# Tuning an antibody against a DUF2442 domain

A tyrosine sits on one strand of a bacterial DUF2442 domain-containing protein, offering an aromatic ring to any approaching binder. Nearby are an isoleucine, a valine and an asparagine, also on strands, and a loop bearing neighbouring aspartates. This patch is the target of an antibody Fv.

Target sequence: MKLINIEPRNDYILRIYLDDNSVVDFDVKAELERIPCYKSLYDKALFNAVQFKNKRVFWNDQCDFHLDQILERGRVVG

Starting heavy-chain (VH) and light-chain (VL) sequences: VH: DVQLQQSGAELVRPGASVKLSCKASGYTFTDRLIHWVKQTPVHGLEWIGAIFPKNGYTAYSQKFKGKATKTADKSSSTAYMELRSLTSEDSAVYYCTIGYLGEAYFDYWGQGTLVTVSS VL: DIVMTQSPKSMSMSVGERVTLSCKASENIKTKLSWYQQKPEQSPKLLIYGASTRYTGVPDRFTGSGSATDFTLTLSSVQAEDLADYYCGQHYSKTVTFGAGTKLELK

In silico complex, binder last:
Amino acid sequence: MKLINIEPRNDYILRIYLDDNSVVDFDVKAELERIPCYKSLYDKALFNAVQFKNKRVFWNDQCDFHLDQILERGRVVG
Amino acid sequence: DVQLQQSGAELVRPGASVKLSCKASGYTFTDRLIHWVKQTPVHGLEWIGAIFPKNGYTAYSQKFKGKATKTADKSSSTAYMELRSLTSEDSAVYYCTIGYLGEAYFDYWGQGTLVTVSS
Amino acid sequence: DIVMTQSPKSMSMSVGERVTLSCKASENIKTKLSWYQQKPEQSPKLLIYGASTRYTGVPDRFTGSGSATDFTLTLSSVQAEDLADYYCGQHYSKTVTFGAGTKLELK
Repeated sequence: MKLINIEPRNDYILRIYLDDNSVVDFDVKAELERIPCYKSLYDKALFNAVQFKNKRVFWNDQCDFHLDQILERGRVVG
Repeated sequence: DVQLQQSGAELVRPGASVKLSCKASGYTFTDRLIHWVKQTPVHGLEWIGAIFPKNGYTAYSQKFKGKATKTADKSSSTAYMELRSLTSEDSAVYYCTIGYLGEAYFDYWGQGTLVTVSS
Repeated sequence: DIVMTQSPKSMSMSVGERVTLSCKASENIKTKLSWYQQKPEQSPKLLIYGASTRYTGVPDRFTGSGSATDFTLTLSSVQAEDLADYYCGQHYSKTVTFGAGTKLELK
């Protein structure tokens, strides 16, 4: 399973598009409250600069998520 | 108006290569996957693969790996497919088509390009 | 790859008859099934997506139904302009696959 694209959306949602045509919404805000060291992502400019490579979703060396975490905790929306 | 304008018919010899084009208009080129579909009377519609122009993501049907190579040029909003080492089995009509990312359908199709491989 | 099996291969009808075309998937594809119409010398045209949703401009006589593995396309009253080949395509897996098609002919 591969990431095709990520869309940062309002209210700290990442919309994840996968190569099996599934779409997953990942609520990063809930994760930020759970993991205080990620609080820099409340900055929307930083949040919107999200990147991915292979199965890693990241903003910098300290702030990332693995696709497996996203699939486990995300919500399938299509 | 969304349009996919494909290049004209090709008559080519076995062993040659051909590069087909699909020029898109009426939507943001980088927003949608572009797919290629082969059609023959014997096999009907066969999906070849897709490309996402935004980042270069590609997928290929296993049957067409090594046969087809897809590229996209964002500046001209044009997708390309090169078919190599042509044989009579590659004679077909080739369509480009698009769908929304994450959606399960192809809503706009090009007019098709006839490729005829003959000795 | 997910195999799509269409039946019948062809059929002949009179105008006004009710027609049901079958499409079966080799595994559960949920509702990620589309139906396409192709008239002679033309590109395929989307009729139904999501198993049952008519695309814009498609006449009400076309109805899609089914889920999981068994899908149907029903024409409630066949018209002369419905002479075409009909294909189902699954978009569930990353490899899109089509059925072999059903040819609809008029008597």

Numbering runs sequentially along each chain and follows no antibody scheme. All structures and changes in binding described here come from computation, not experiment. Each variant is made from, and compared with, the parent sequence, meaning the best design up to that point.

## The hypervariable loops around the site

The first variant combines heavy-chain Tyr57→Ile and Gly102→Arg, and it comes out behind in the prediction. In the parent, Tyr57 of CDR-H2 rests against target Ile4 and Asp19, while Gly102 of CDR-H3 only grazes target Tyr17, Asn21 and Val23. The variant cannot be placed reliably, so its contacts are unknown. Losing a broad ring or crowding the glycine's space could each be responsible.

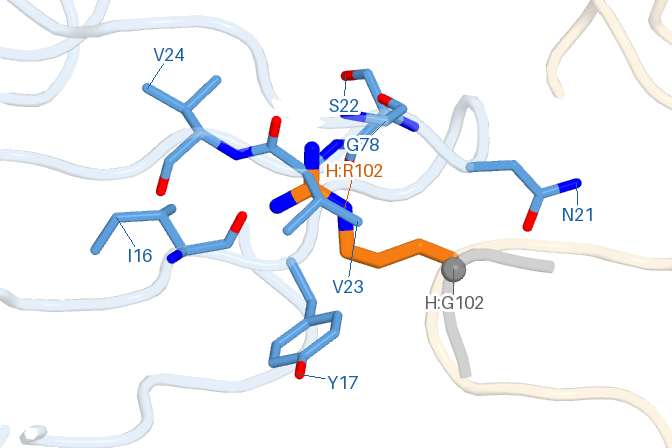
Heavy-chain Gly102→Arg overlaid on the parent pose near target Tyr17, Asn21 and Val23, with the old side chain gray, the new one orange and target residues blue. These views use one predicted model apiece and draw its polar contacts as dashes; the text counts only contacts that most of the models share.

Light-chain Lys94→Ser, in CDR-L3, is predicted to diminish binding. The lysine lies against target Asp19 and forms a salt bridge with it. The model settles on no clear pose for the variant, but a short, neutral serine would plausibly give up both the charge pairing and the packing.

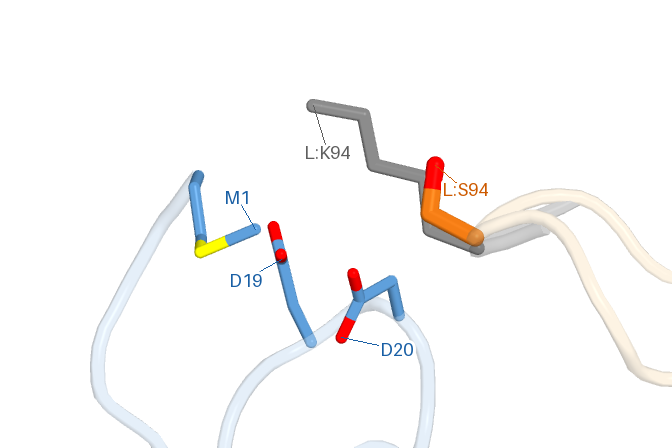
Light-chain Lys94→Ser overlaid on the parent pose, beside target Met1, Asp19 and Asp20.

In the same loop, light-chain His91→Ser comes out behind in the prediction. His91 hydrogen-bonds to target Asn21 through its backbone, which serine could in principle do too, so that contact does not explain the result. The variant's placement is uncertain; perhaps a small side chain leaves the loop less well supported.

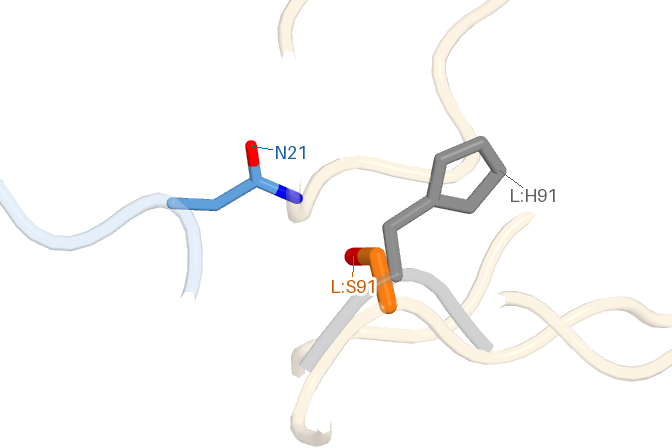
Light-chain His91→Ser overlaid on the parent pose, with target Asn21.

Heavy-chain Leu101→Ile is predicted to diminish binding. This CDR-H3 leucine nestles against target Ile4, Asn5 and Tyr17, and no dependable pose emerges with isoleucine. Both residues are hydrophobic and equal in size, but isoleucine branches closer to the backbone. The patch may therefore select for shape as well as nonpolar character.

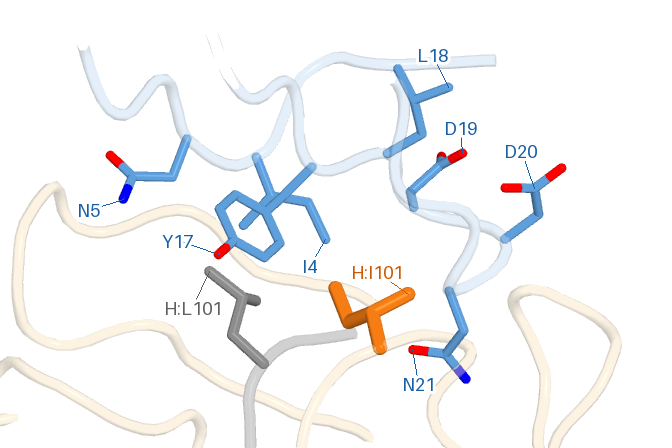
Heavy-chain Leu101→Ile overlaid on the parent pose, near target Ile4, Asn5 and Tyr17.

## CDR-H2 and the target backbone

With heavy-chain Asn55→Leu, the variant comes out behind in the prediction. Asn55 hydrogen-bonds to the backbone of target Ile4. Leucine has a similar outline but no polar side-chain atoms, and although the variant's geometry is unresolved, losing that bond is a likely cost.

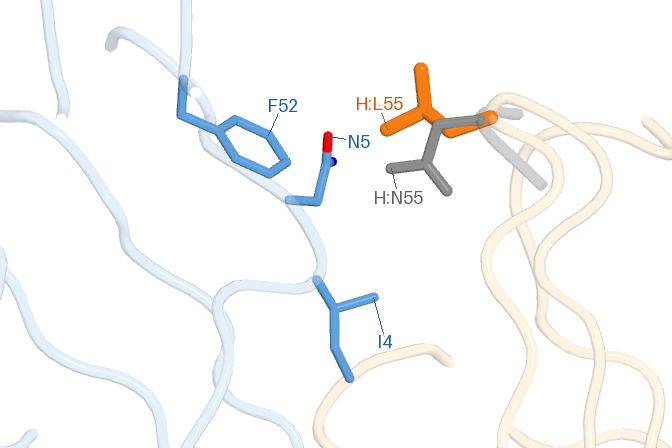
Heavy-chain Asn55→Leu overlaid on the parent pose, near target Ile4, Asn5 and Phe52.

Heavy-chain Asn55→Ser is also predicted to diminish binding. Serine can form hydrogen bonds, but it is shorter than asparagine and may not reach the backbone of target Ile4. With no trustworthy pose this remains an inference, though both substitutions suggest that the position needs polarity at the right distance.

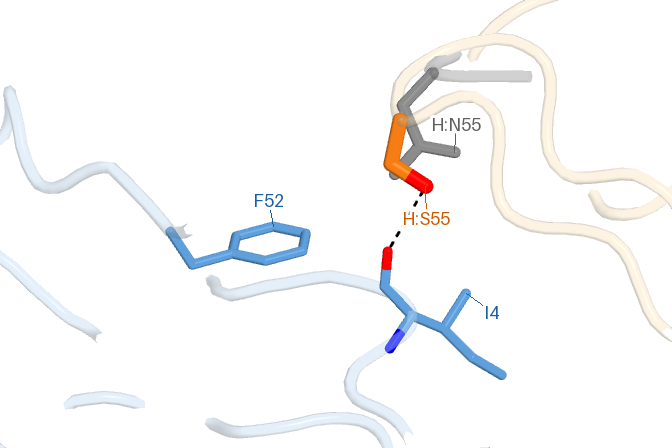
Heavy-chain Asn55→Ser, with target Ile4 and Phe52.

## CDR-L3 and the aspartate loop

Light-chain Ser93→Gly is predicted to boost binding. The serine has no lasting contact with the target, whereas the glycine forms a backbone-to-backbone hydrogen bond with target Asp20. Other contacts appear too: the backbones of heavy-chain Gly102 and Glu103 hydrogen-bond to target Asn21, and light-chain Lys94 now leans on target Asp20.

Glycine can adopt backbone angles that other residues find costly, which may let CDR-L3 sit closer and the whole Fv settle against the site. This variant becomes the parent sequence.

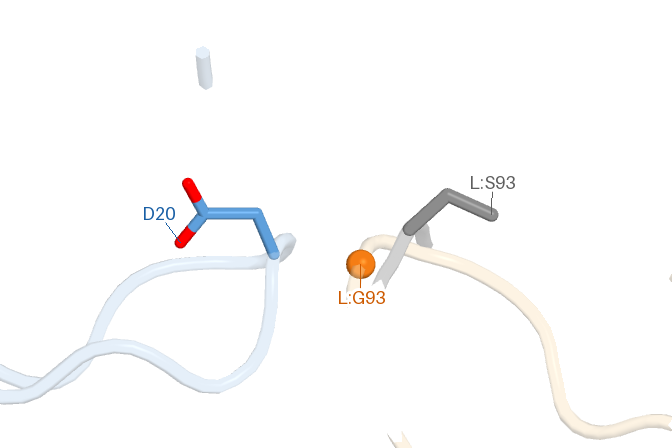
Light-chain Ser93→Gly, with target Asp20.

## Along the strands and around target Asn21

Heavy-chain Phe52→Leu together with Gly102→Asn comes out far behind in the prediction. In the parent, the Phe52 ring of CDR-H2 covers target Ile4 and Asn5, and the Gly102 backbone bonds to target Asn21. The variant has no convincing pose. Leucine offers less flat surface and asparagine adds bulk, but their effects cannot be separated here.

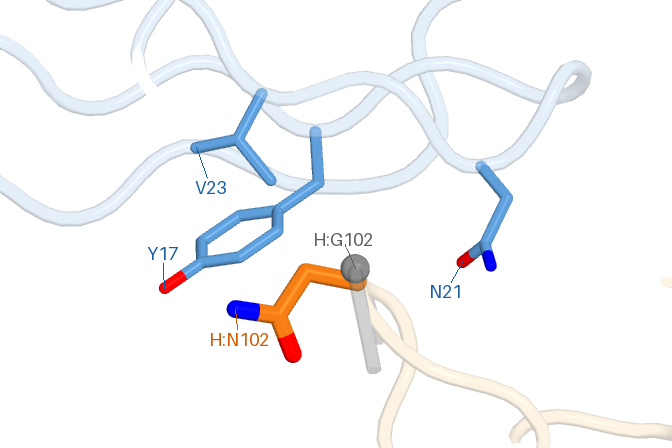
Heavy-chain Gly102→Asn overlaid on the parent pose, near target Tyr17, Asn21 and Val23.

On its own, heavy-chain Gly102→Arg is predicted to diminish binding sharply. The model cannot say where this variant sits. The parent's backbone hydrogen bond to target Asn21 requires a close approach, which a long, charged side chain could obstruct.

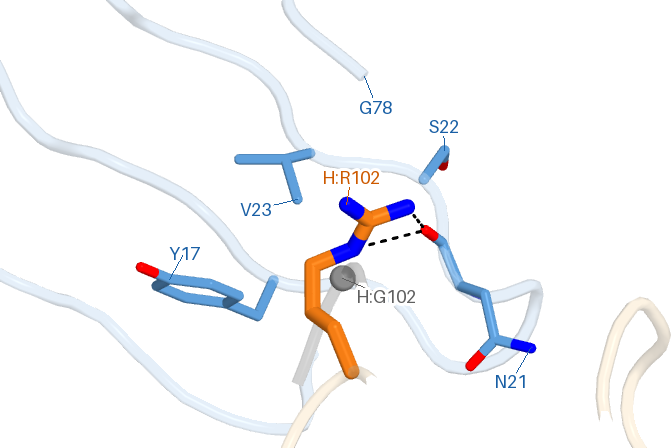
Heavy-chain Gly102→Arg, with target Tyr17, Asn21, Ser22 and Val23.

The pair of heavy-chain Lys54→Tyr and Ala104→Pro falls far behind in the prediction. Lys54 of CDR-H2 hydrogen-bonds to target Asn5, while Ala104 of CDR-H3 just brushes target Asn21. The new contacts cannot be assigned. Tyrosine replaces a flexible hydrogen-bond donor with a stiff ring, and proline restricts the backbone, so either could do the damage.

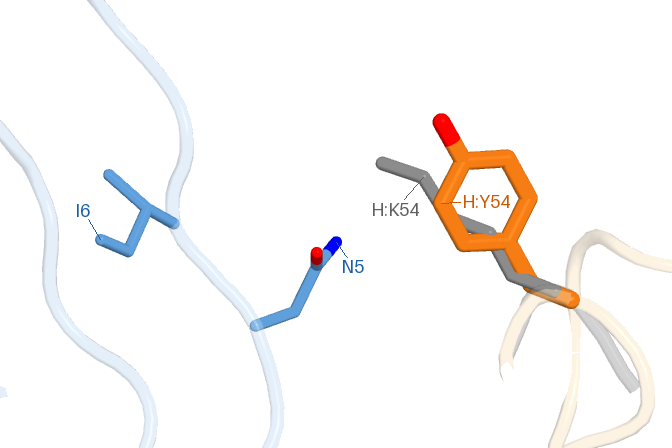
Heavy-chain Lys54→Tyr, with target Asn5 and Ile6.

Combining heavy-chain Lys54→Asn and Asn55→Met is predicted to diminish binding greatly. The original residues hydrogen-bond to target Asn5 and the backbone of target Ile4, respectively, and the variant finds no well-defined position. Asparagine lacks lysine's reach and methionine is a poor hydrogen-bonding partner. Both bonds may be lost, though neither substitution can be singled out.

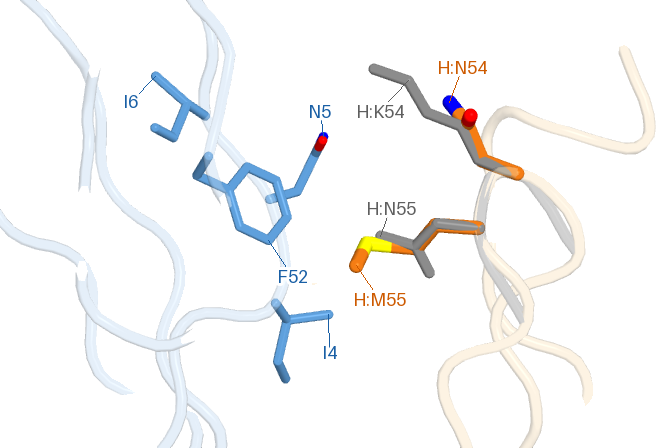
Heavy-chain Lys54→Asn and Asn55→Met overlaid on the parent pose, near target Ile4, Asn5, Ile6 and Phe52.

Light-chain His91→Ser, now in the parent carrying light-chain Gly93, comes out far behind in the prediction. Again histidine's backbone bonds to target Asn21, and again the serine variant's orientation is unclear. The repeated result fits the idea that side-chain bulk helps hold this backbone in place.

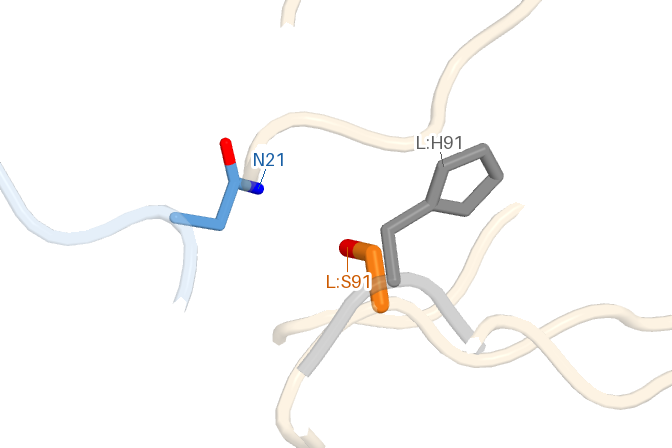
Light-chain His91→Ser overlaid on the parent pose, beside target Asn21.

For heavy-chain Gly102→Ala, the substitution is predicted to diminish binding steeply. Alanine adds only a methyl group to the residue whose backbone bonds to target Asn21, yet the model yields no secure pose. There may be no room for a side chain, or the loop may need a conformation that only glycine adopts easily.

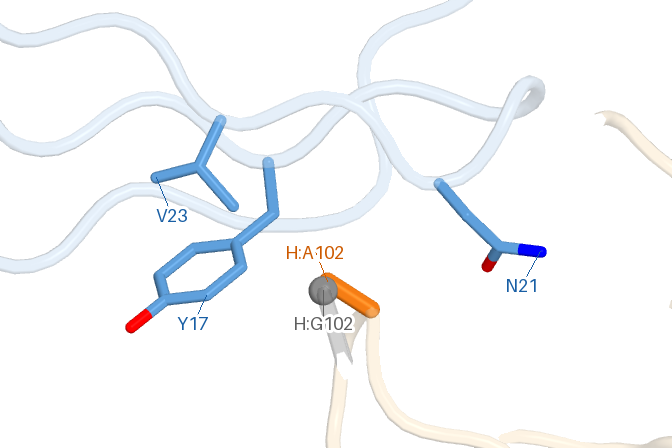
Heavy-chain Gly102→Ala, with target Tyr17, Asn21 and Val23.

Next door, heavy-chain Leu101→Gly lands far behind in the prediction. It removes the whole side chain that lies against target Ile4, Asn5 and Tyr17. The resulting arrangement is uncertain, but a gap and a floppier loop are likely. Taken with the isoleucine variant, this suggests that leucine supplies both the volume and the shape this patch needs.

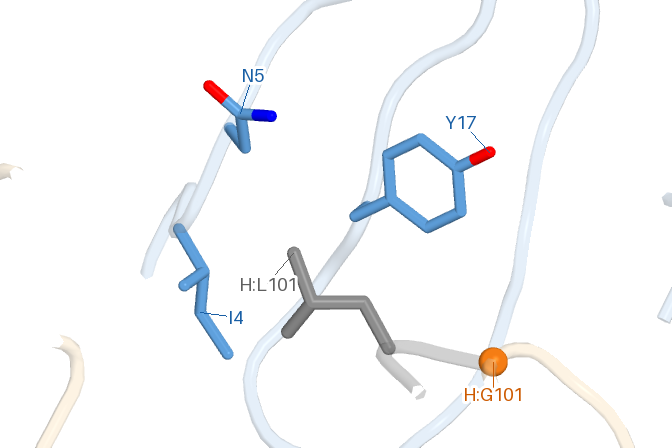
Heavy-chain Leu101→Gly overlaid on the parent pose, near target Ile4, Asn5 and Tyr17.

Heavy-chain Gly102→Ser is predicted to diminish binding by a wide margin. No reliable pose shows whether the backbone bond to target Asn21 survives. Charged, nonpolar and small polar replacements have each fared badly alone, so the problem seems to be having any side chain at this position.

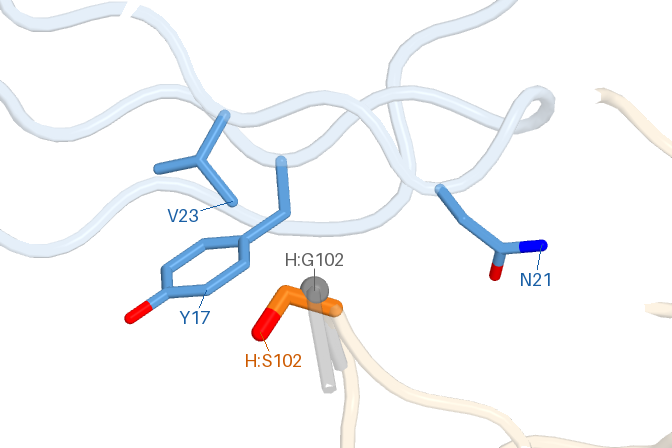
Heavy-chain Gly102→Ser, near target Tyr17, Asn21 and Val23.

## Side chains in CDR-H3 and CDR-L3

Heavy-chain Gly99→Ala paired with light-chain His91→Leu comes out ahead in the prediction. Heavy-chain position 99, in CDR-H3, makes no persistent target contact before or after, and light-chain Leu91 keeps histidine's backbone hydrogen bond to target Asn21.

These unchanged contacts do not explain the gain. Alanine might stiffen CDR-H3, and leucine might provide support that serine could not, but neither substitution is tested alone. Both pass into the parent sequence.

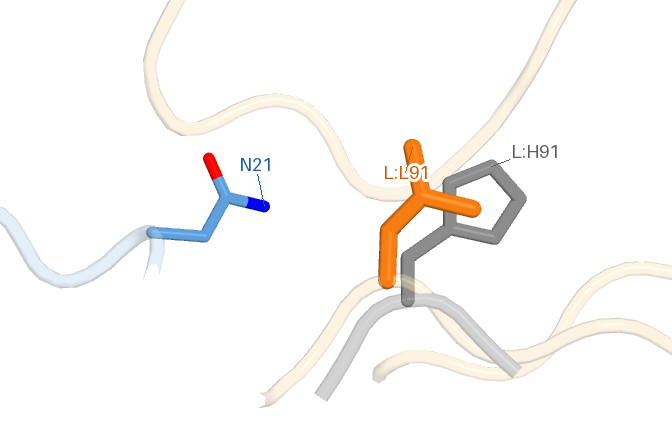
Light-chain His91→Leu, with target Asn21.

Heavy-chain Tyr100→Arg is predicted to boost binding, and it is carried forward. Neither residue at this CDR-H3 position touches the target consistently, so direct contacts offer no explanation. Arginine could alter the loop's shape or add long-range attraction to the target's aspartates, but both ideas are conjecture.

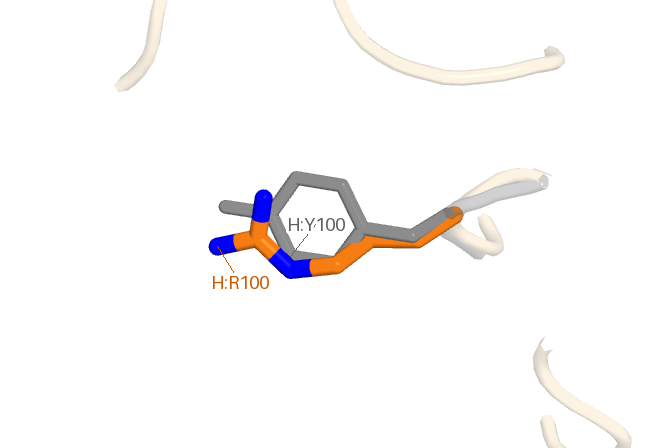
Heavy-chain Tyr100→Arg, with no target residue close enough to be drawn.

## What the target wants from a binder

The best design carries heavy-chain Gly99→Ala and Tyr100→Arg with light-chain His91→Leu and Ser93→Gly. It comes out far ahead of the starting design in the prediction, although its modelled interface is only moderately certain.

Final sequences: VH: DVQLQQSGAELVRPGASVKLSCKASGYTFTDRLIHWVKQTPVHGLEWIGAIFPKNGYTAYSQKFKGKATKTADKSSSTAYMELRSLTSEDSAVYYCTIARLGEAYFDYWGQGTLVTVSS VL: DIVMTQSPKSMSMSVGERVTLSCKASENIKTKLSWYQQKPEQSPKLLIYGASTRYTGVPDRFTGSGSATDFTLTLSSVQAEDLADYYCGQLYGKTVTFGAGTKLELK

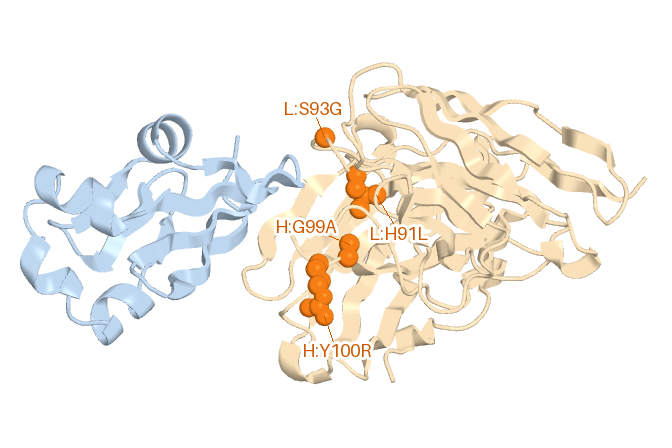
The whole final complex, with the target pale blue, the binder pale orange and side chains that differ from the start as orange spheres.

Along the strands, the predictions favor a leucine at heavy-chain 101 against target Ile4, Asn5 and Tyr17, and an asparagine at heavy-chain 55 to reach the backbone of target Ile4. Heavy-chain Phe52 and Tyr57 add aromatic packing around target Ile4, and heavy-chain Lys54 bonds to target Asn5. The case for these last three is less direct, since each is changed only in combination.

Target Asn21 is held by the backbones of heavy-chain Gly102, heavy-chain Glu103 and light-chain Leu91, while light-chain Lys32 bonds to its backbone in the final model. Here the predictions favor glycine at heavy-chain 102 and a sizeable side chain at light-chain 91.

At the aspartate loop, they favor glycine at light-chain 93 and a long lysine at light-chain 94, which lies against target Asp19 and Asp20. The earlier lysine salt bridge and glycine hydrogen bond are not evident in the final model, so neither should be treated as essential.

The predictions argue against adding a side chain at heavy-chain 102, reshaping or removing the leucine at heavy-chain 101, giving up the amide at heavy-chain 55, or shrinking light-chain 91 or 94 to serine. They favor keeping the packing and hydrogen-bonding side chains while adjusting the loop residues beside them.